# Side-chain swaps in a nanobody against an anti-sigma factor antagonist

The target was an anti-sigma factor antagonist from the cyanobacterial family Leptolyngbyaceae, possibly a single domain of the full protein. The site was a largely helical surface, with hydrophobic side chains interspersed among polar ones.

Target sequence: MVSANTTVQVLTPSGILDGTQAEEIRSQVDHALSAGATTLLMDLKDTTFVDSSGLGTLVSVLKKLRAQGGDMFVCSINPQVKMLFELTSMDQVFQIFKDREAFEISQ

Starting nanobody (VHH): QVQLQESGGGLVQAGGSLRLSCAASGSGVNLDFLTWYRQAPGKQREWVATMLVGDLAVYASSVEGRFTLSRDNAKNTVYLQMNSLKPEDTAVYYCNLFQGGGLYWGQGTQVTVSS

Modelled complex:
């Protein structure tokens, strides 16, 4: 039986993903989980830079999703964000898709 | 300007434990994203674990459950507690730190696990 609770929630932060966006992101995630979402896609197509607080927020969201049996994915990182992920080894932590379409095909 | 020094490596029997230290010095040190890698002879450098904001940490699957990161902010030091060591854990262990747009590496500490 395919689970009826496979609803994907997509978040698209813009600009610099830093500590100022952490509260909004956590609120959106809590809302999605309360509505029954089990999968979160973090679409970074409009994100130009991520700092250490932003990375910490993404990891805490991933851990929260996985603790509840769900998962979190990332897509659409630009070359500067990709380099940050590689330098901090976050490319080993997150499952990253080229774009939202690639994620949707993989589902 | 950040300098990193690893210590705590040595020779240990399989099943044993070691604690590595990565001590950071310099101006404005922030231990977030301090990362441990290891490299065995003839192999590519392998990610081991990353210290994140606060006490949050992430681990490679090959070491999860056996290795634990912790930090002492007063000493500007991150520790890697390595338990249940296997011969496959034999490598030079390096820490690095990404801070202020720069990537800083330590010199490495040898860990040798005998069977």
């Amino acid at each position: 039986m395919v689970s009826a609770n496979t609803t994907v929630q997509v978040l698209t932060p813009s600009g610099i993903l830093d500590g100022t966006q952490a509260e909004e992101i956590r609120s959106q995630v809590d809302h999605a989980l309360s509505a029954g979402a089990t999968t979160l896609l973090m679409d970074l197509k409009d994100t130009t830079f991520v700092d250490s607080s932003g990375l910490g927020t993404l990891v805490s969201v991933l851990k929260k999703l996985r603790a509840q049996g769900g998962d979190m994915f990332v897509c659409s990182i630009n070359p500067q964000v990709k380099m940050l992920f590689e330098l901090t080894s976050m490319d080993q932590v997150f499952q990253i898709f080229k774009d939202r379409e690639a994620f949707e095909i993989s589902q | 300007q950040v300098q990193l020094q690893e210590s705590g490596g040595g020779l240990v029997q399989a099943g044993g434990s070691l604690r590595l230290s990565c001590a950071a010095s310099g101006s404005g040190v922030n231990l977030d994203f301090l990362t441990w890698y290891r490299q065995a002879p003839g192999k590519q450098r392998e990610w081991v674990a990353t210290m994140l904001v606060g006490d949050l940490a992430v681990y490679a699957s090959s070491v999860e459950g056996r290795f634990t990161l912790s930090r002492d902010n007063a000493k500007n030091t991150v520790y890697l507690q390595m338990n249940s060591l296997k011969p496959e854990d034999t490598a030079v262990y390096y820490c690095n730190l990404f801070q202020g747009g720069g990537l800083y590496w330590g010199q490495g500490t040898q860990v040798t696990v005998s069977s």

Nothing was measured in the laboratory: every structure and outcome was computed. Numbering runs sequentially along each chain, without an antibody scheme. Each trial modified the best design so far and was compared with it.

## Trial 1. Position 103

The swap p.Leu103Val shortened a CDR3 residue that only grazed the target's Leu87. Predicted binding was unchanged, and the swap was not kept. Valine grazed the same leucine, suggesting that this peripheral contact depended little on side-chain length.

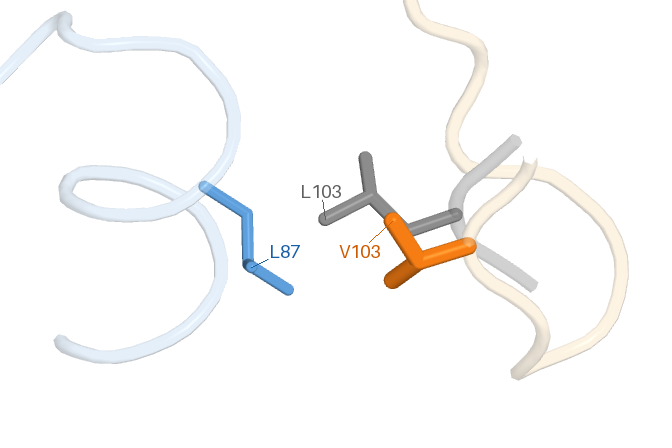
The p.Leu103Val swap beside target Leu87, with the old side chain gray, the new one orange and target residues blue. Only one of the repeated predictions is pictured each time, with dashes for its possible hydrogen bonds; the description keeps to bonds found in a majority of the models.

## Trial 2. Position 58

In CDR2, p.Val58Ile enlarged a residue that rested against the target's Val93. The result was a predicted loss, so valine stayed. The complex could not be modelled with confidence, leaving the new contacts unknown; there may have been little room for the extra carbon.

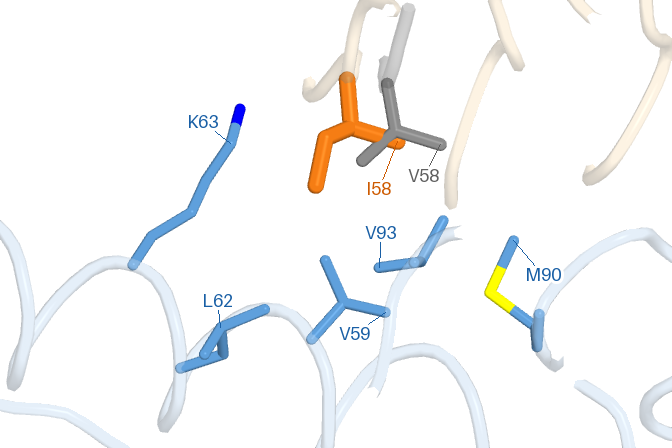
The p.Val58Ile swap among target Val59, Leu62, Lys63, Met90 and Val93.

## Trial 3. Position 98

The swap p.Phe98Ile removed a CDR3 ring that lay against the target's Leu84, Leu87 and Thr88. It was predicted to be harmless but was not adopted. Isoleucine reached only Leu87, while binder Val53 and Val58 picked up target Ser52 and Met90, respectively, perhaps offsetting the lost packing.

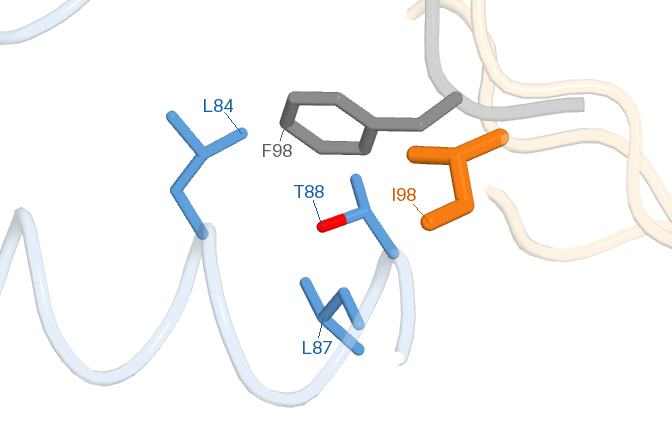
The p.Phe98Ile swap with target Leu84, Leu87 and Thr88.

## Trial 4. Position 98

With p.Phe98Tyr, the same ring on target Leu84, Leu87 and Thr88 acquired a hydroxyl. Predicted affinity was about the same, and phenylalanine remained. Tyrosine kept those contacts but formed no hydrogen bond to the target, so its hydroxyl apparently added little.

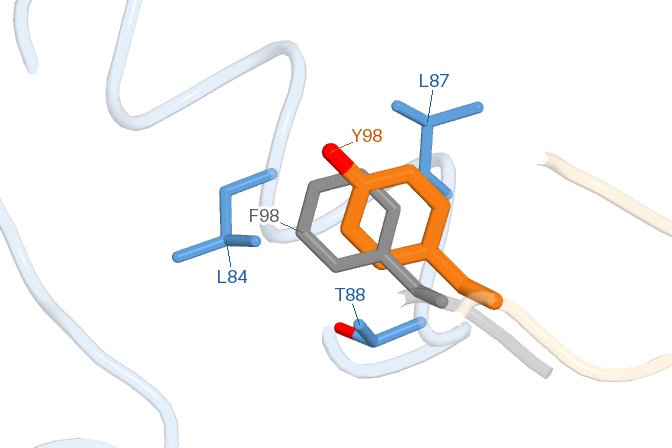
The p.Phe98Tyr swap facing target Leu84, Leu87 and Thr88.

## Trial 5. Position 50

The swap p.Thr50Trp replaced a small CDR2 residue in contact with the target's Met90. Predicted binding was sharply reduced, and the swap was discarded. No reliable binding arrangement emerged, plausibly because the bulky indole could not fit where threonine had sat.

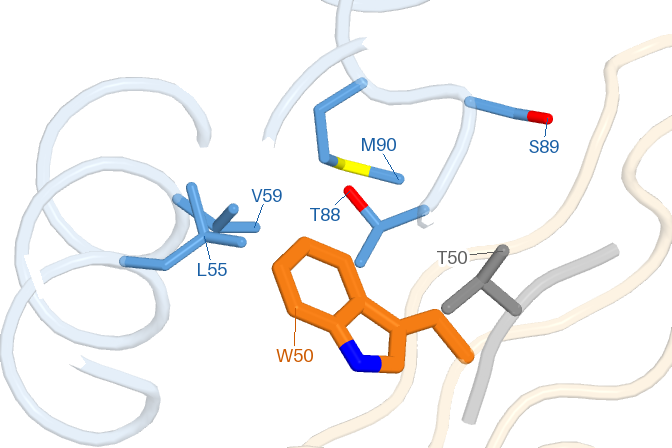
The p.Thr50Trp swap near target Leu55, Val59, Thr88, Ser89 and Met90.

## Trial 6. Position 52

In CDR2, p.Leu52Ile reshaped a side chain that touched the target's Val59. This brought a predicted gain, and the variant became the best design so far. Isoleucine retained Val59 and also reached Met90. Branching closer to the backbone probably suited this hydrophobic patch better, at no change in size.

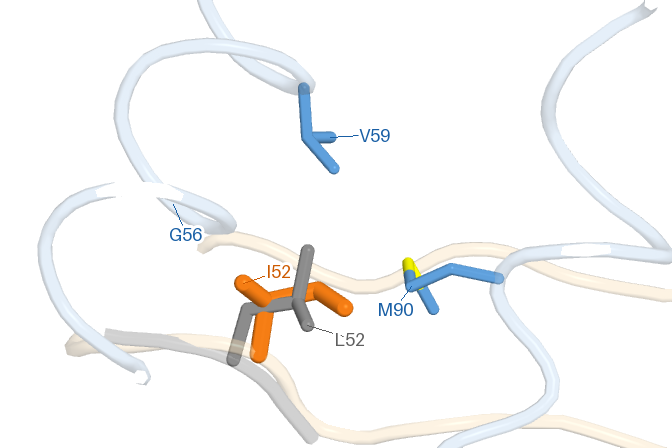
The p.Leu52Ile swap with target Gly56, Val59 and Met90.

## Trial 7. Position 57

The swap p.Ala57Ser added a hydroxyl to a CDR2 residue whose backbone hydrogen-bonded to the target's Lys63. Predicted binding was essentially unaltered, and alanine was retained. Serine made the same bond, consistent with a main-chain interaction that either small residue could support.

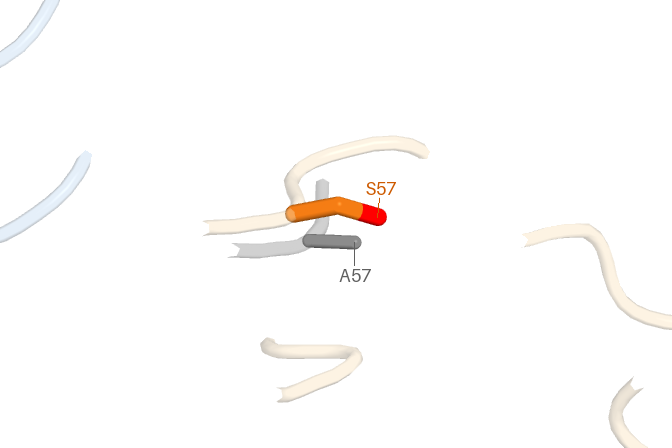
The p.Ala57Ser swap, with no target residue near enough to be drawn.

## Trial 8. Position 35

In CDR1, p.Thr35Glu put a longer, acidic side chain where threonine had lightly brushed the target's Thr88 and Ser89. A large predicted loss followed, and the swap was dropped. The nanobody could not be placed confidently. Crowding, or burial of a charge without a partner, might have been responsible.

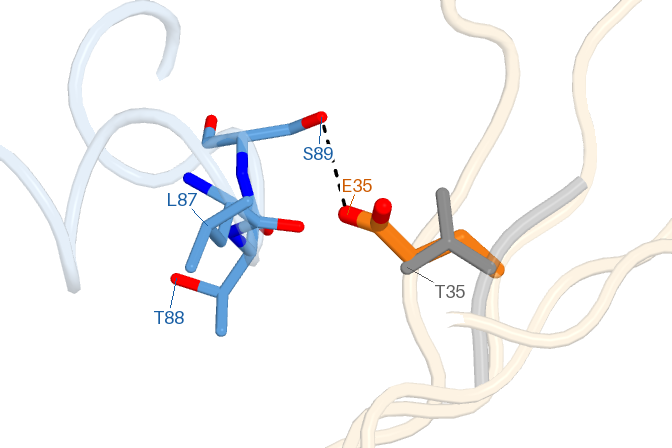
The p.Thr35Glu swap beside target Leu87, Thr88 and Ser89.

## Trial 9. Positions 52 and 58

The CDR2 pair p.Ile52Tyr + p.Val58Lys replaced an isoleucine lying on target Val59 and Met90 and a valine lying on target Val93. Predicted affinity was lower, so neither swap was kept.

Tyr52 hydrogen-bonded to the backbone of target Ser89 and contacted Met90 and Val93, whereas Lys58 only skimmed Gln92 and Val93. The nanobody also shifted. Its Phe33 moved from target Ser52 and Thr88 toward Gly56 and Val59, and its Tyr37 traded a hydrogen bond with Ser89 for one with the Leu87 backbone. The larger side chains may have forced a poorer fit, although their effects could not be separated.

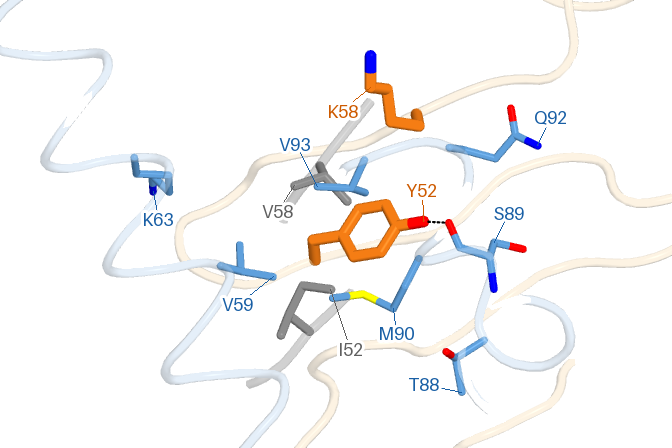
The p.Ile52Tyr + p.Val58Lys swaps with target residues including Val59, Ser89, Met90, Gln92 and Val93.

## Trial 10. Positions 56 and 103

The combination p.Leu56Gly + p.Leu103Arg altered a CDR2 leucine on target Val59, Ser60 and Lys63 and a CDR3 leucine that now rested on target Leu87. It was predicted to be harmful and was set aside. Gly56 made no persistent contact, and Arg103 merely brushed target Glu86 and Leu87, forming no salt bridge. Lost hydrophobic packing was a likely cause, but neither swap was tried alone.

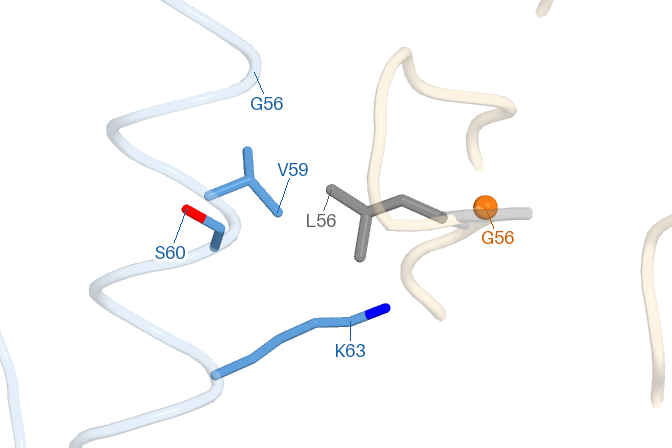
The p.Leu56Gly swap with target Gly56, Val59, Ser60 and Lys63.

## Trial 11. Position 33

In CDR1, p.Phe33Lys replaced a ring that contacted the target's Ser52, Leu55, Thr88 and Met90. Predicted binding was greatly improved, making this the best design so far.

Lysine hydrogen-bonded to target Ser52 and lay along Leu55, Leu84 and Thr88. Elsewhere, binder Asp32 met target Ser52, binder Ile52 reached Leu55, and binder Thr50 gained a hydrogen bond to the Thr88 backbone. A slender chain with a polar tip probably matched this mixed surface and let neighboring residues settle closer.

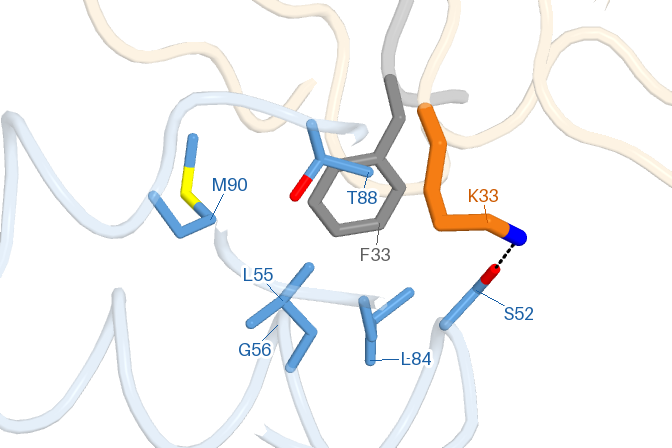
The p.Phe33Lys swap among target Ser52, Leu55, Gly56, Leu84, Thr88 and Met90.

## Trial 12. Position 98

The swap p.Phe98Leu replaced the CDR3 ring, which by then touched target Leu84 and Leu87. There was no clear predicted gain or loss, and the swap was not taken forward here. Leucine contacted only Leu87, like isoleucine earlier, suggesting that the ring's wider reach was dispensable.

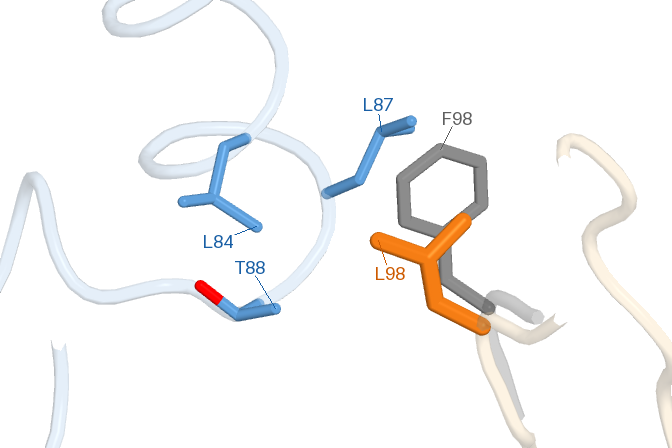
The p.Phe98Leu swap alongside target Leu84, Leu87 and Thr88.

## Trial 13. Position 53

In CDR2, p.Val53Ile lengthened a residue touching the target's Ser52. Predicted affinity stayed level, and valine was kept. Isoleucine also reached target Ser53, but extra hydrocarbon against small polar residues presumably offered little.

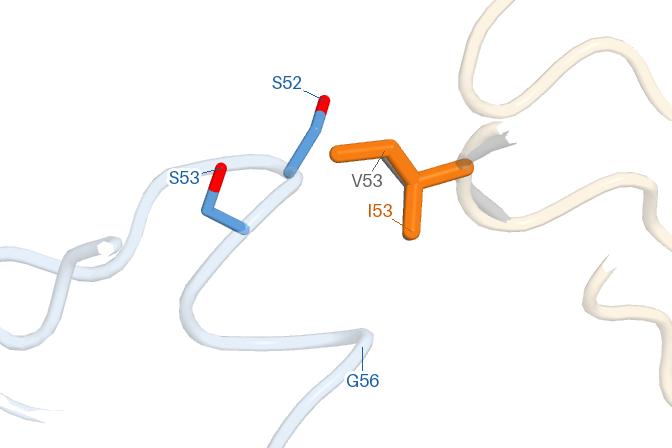
The p.Val53Ile swap near target Ser52, Ser53 and Gly56.

## Trial 14. Position 57

The swap p.Ala57Gln placed a longer polar side chain on the CDR2 residue whose backbone bonded to target Lys63. It was predicted to be very harmful and was rejected. No dependable model of the complex resulted, so contacts offered no explanation. Since serine had been tolerated, size seemed a likelier problem than polarity.

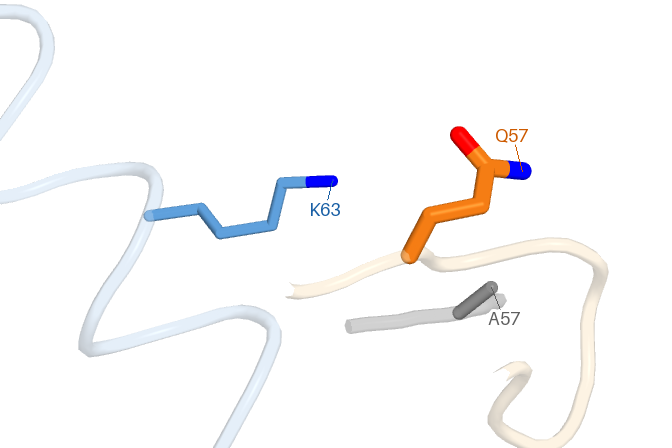
The p.Ala57Gln swap beside target Lys63.

## Trial 15. Positions 30 and 98

The pair p.Asn30Val + p.Phe98Leu changed a CDR1 asparagine with no lasting target contact and the CDR3 ring on target Leu84 and Leu87. Predicted affinity was higher, and both swaps entered the best design so far.

Val30 likewise stayed clear of the target, Leu98 touched only Leu87, and binder Lys33 lost its contact with Leu84. These contacts did not explain the gain. Because p.Phe98Leu alone had been neutral, Val30 probably contributed, by itself or with Leu98, perhaps by influencing the shape of CDR1.

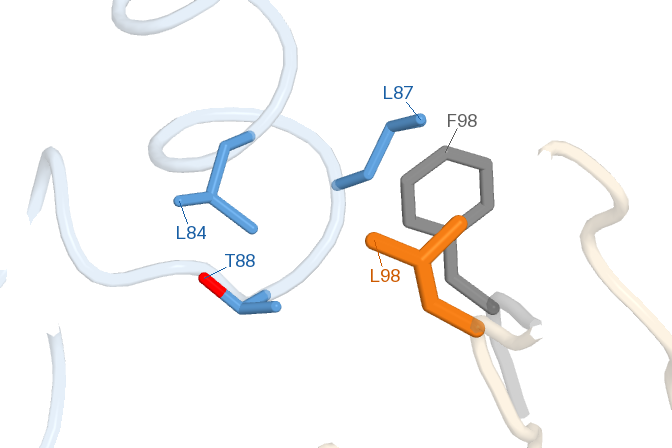
The p.Phe98Leu swap with target Leu84, Leu87 and Thr88.

## Trial 16. Position 50

In CDR2, p.Thr50Phe replaced the threonine that touched target Met90 and hydrogen-bonded to the Thr88 backbone. The predicted loss was large, and threonine stayed. As with tryptophan, the placement of the nanobody was uncertain. Both results suggested a space too tight for a ring, and phenylalanine also lacked threonine's hydrogen-bonding hydroxyl.

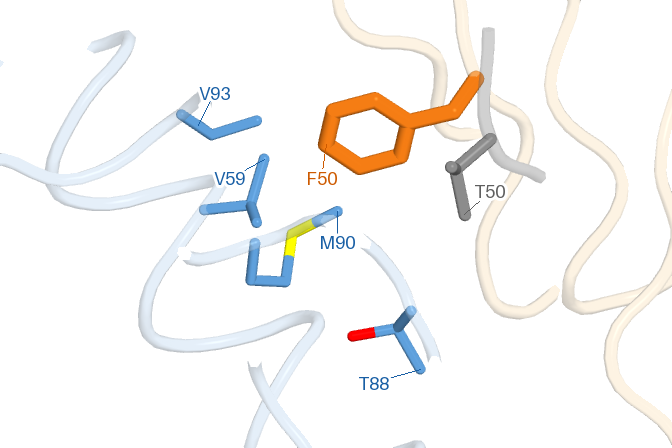
The p.Thr50Phe swap among target Val59, Thr88, Met90 and Val93.

## The resulting design

The best design overall came from trial 15 and carried p.Asn30Val + p.Phe33Lys + p.Leu52Ile + p.Phe98Leu. Its predicted binding was much improved over the start, and its interface was modelled with confidence.

Final nanobody: QVQLQESGGGLVQAGGSLRLSCAASGSGVVLDKLTWYRQAPGKQREWVATMIVGDLAVYASSVEGRFTLSRDNAKNTVYLQMNSLKPEDTAVYYCNLLQGGGLYWGQGTQVTVSS

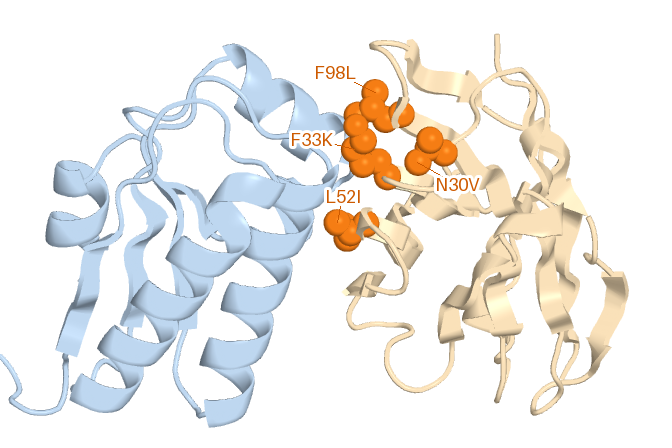
The whole final complex, with the target pale blue, the binder pale orange and the side chains that differ from the start as orange spheres.

## What the predictions favored

The predictions favored compact hydrophobic side chains over the target's Leu55, Val59, Met90 and Val93, supplied by binder Ile52, Leu56 and Val58. At binder position 33, lysine was strongly preferred to phenylalanine. It still contacted target Ser52 and Thr88 in the final model, although its hydrogen bond was no longer evident.

Hydrogen bonds linked binder Thr50 to the target's Thr88 backbone, the binder's Ala57 backbone to Lys63, and framework Tyr37 to Ser89. Framework Trp47 covered target Ser89, Gln92 and Val93; neither framework residue was varied. Binder position 98 accepted aromatic or aliphatic side chains against target Leu87, and the favored design paired Leu98 with Val30 outside the interface.

The predictions argued against rings at binder position 50, glutamate at 35, glutamine at 57 and even modest enlargement at 58. Tyr52 with Lys58, and Gly56 with Arg103, were disfavored as pairs. Overall, the models favored small residues at 35, 50 and 57, closely fitted aliphatic packing from CDR2, and a flexible, polar-tipped side chain at 33.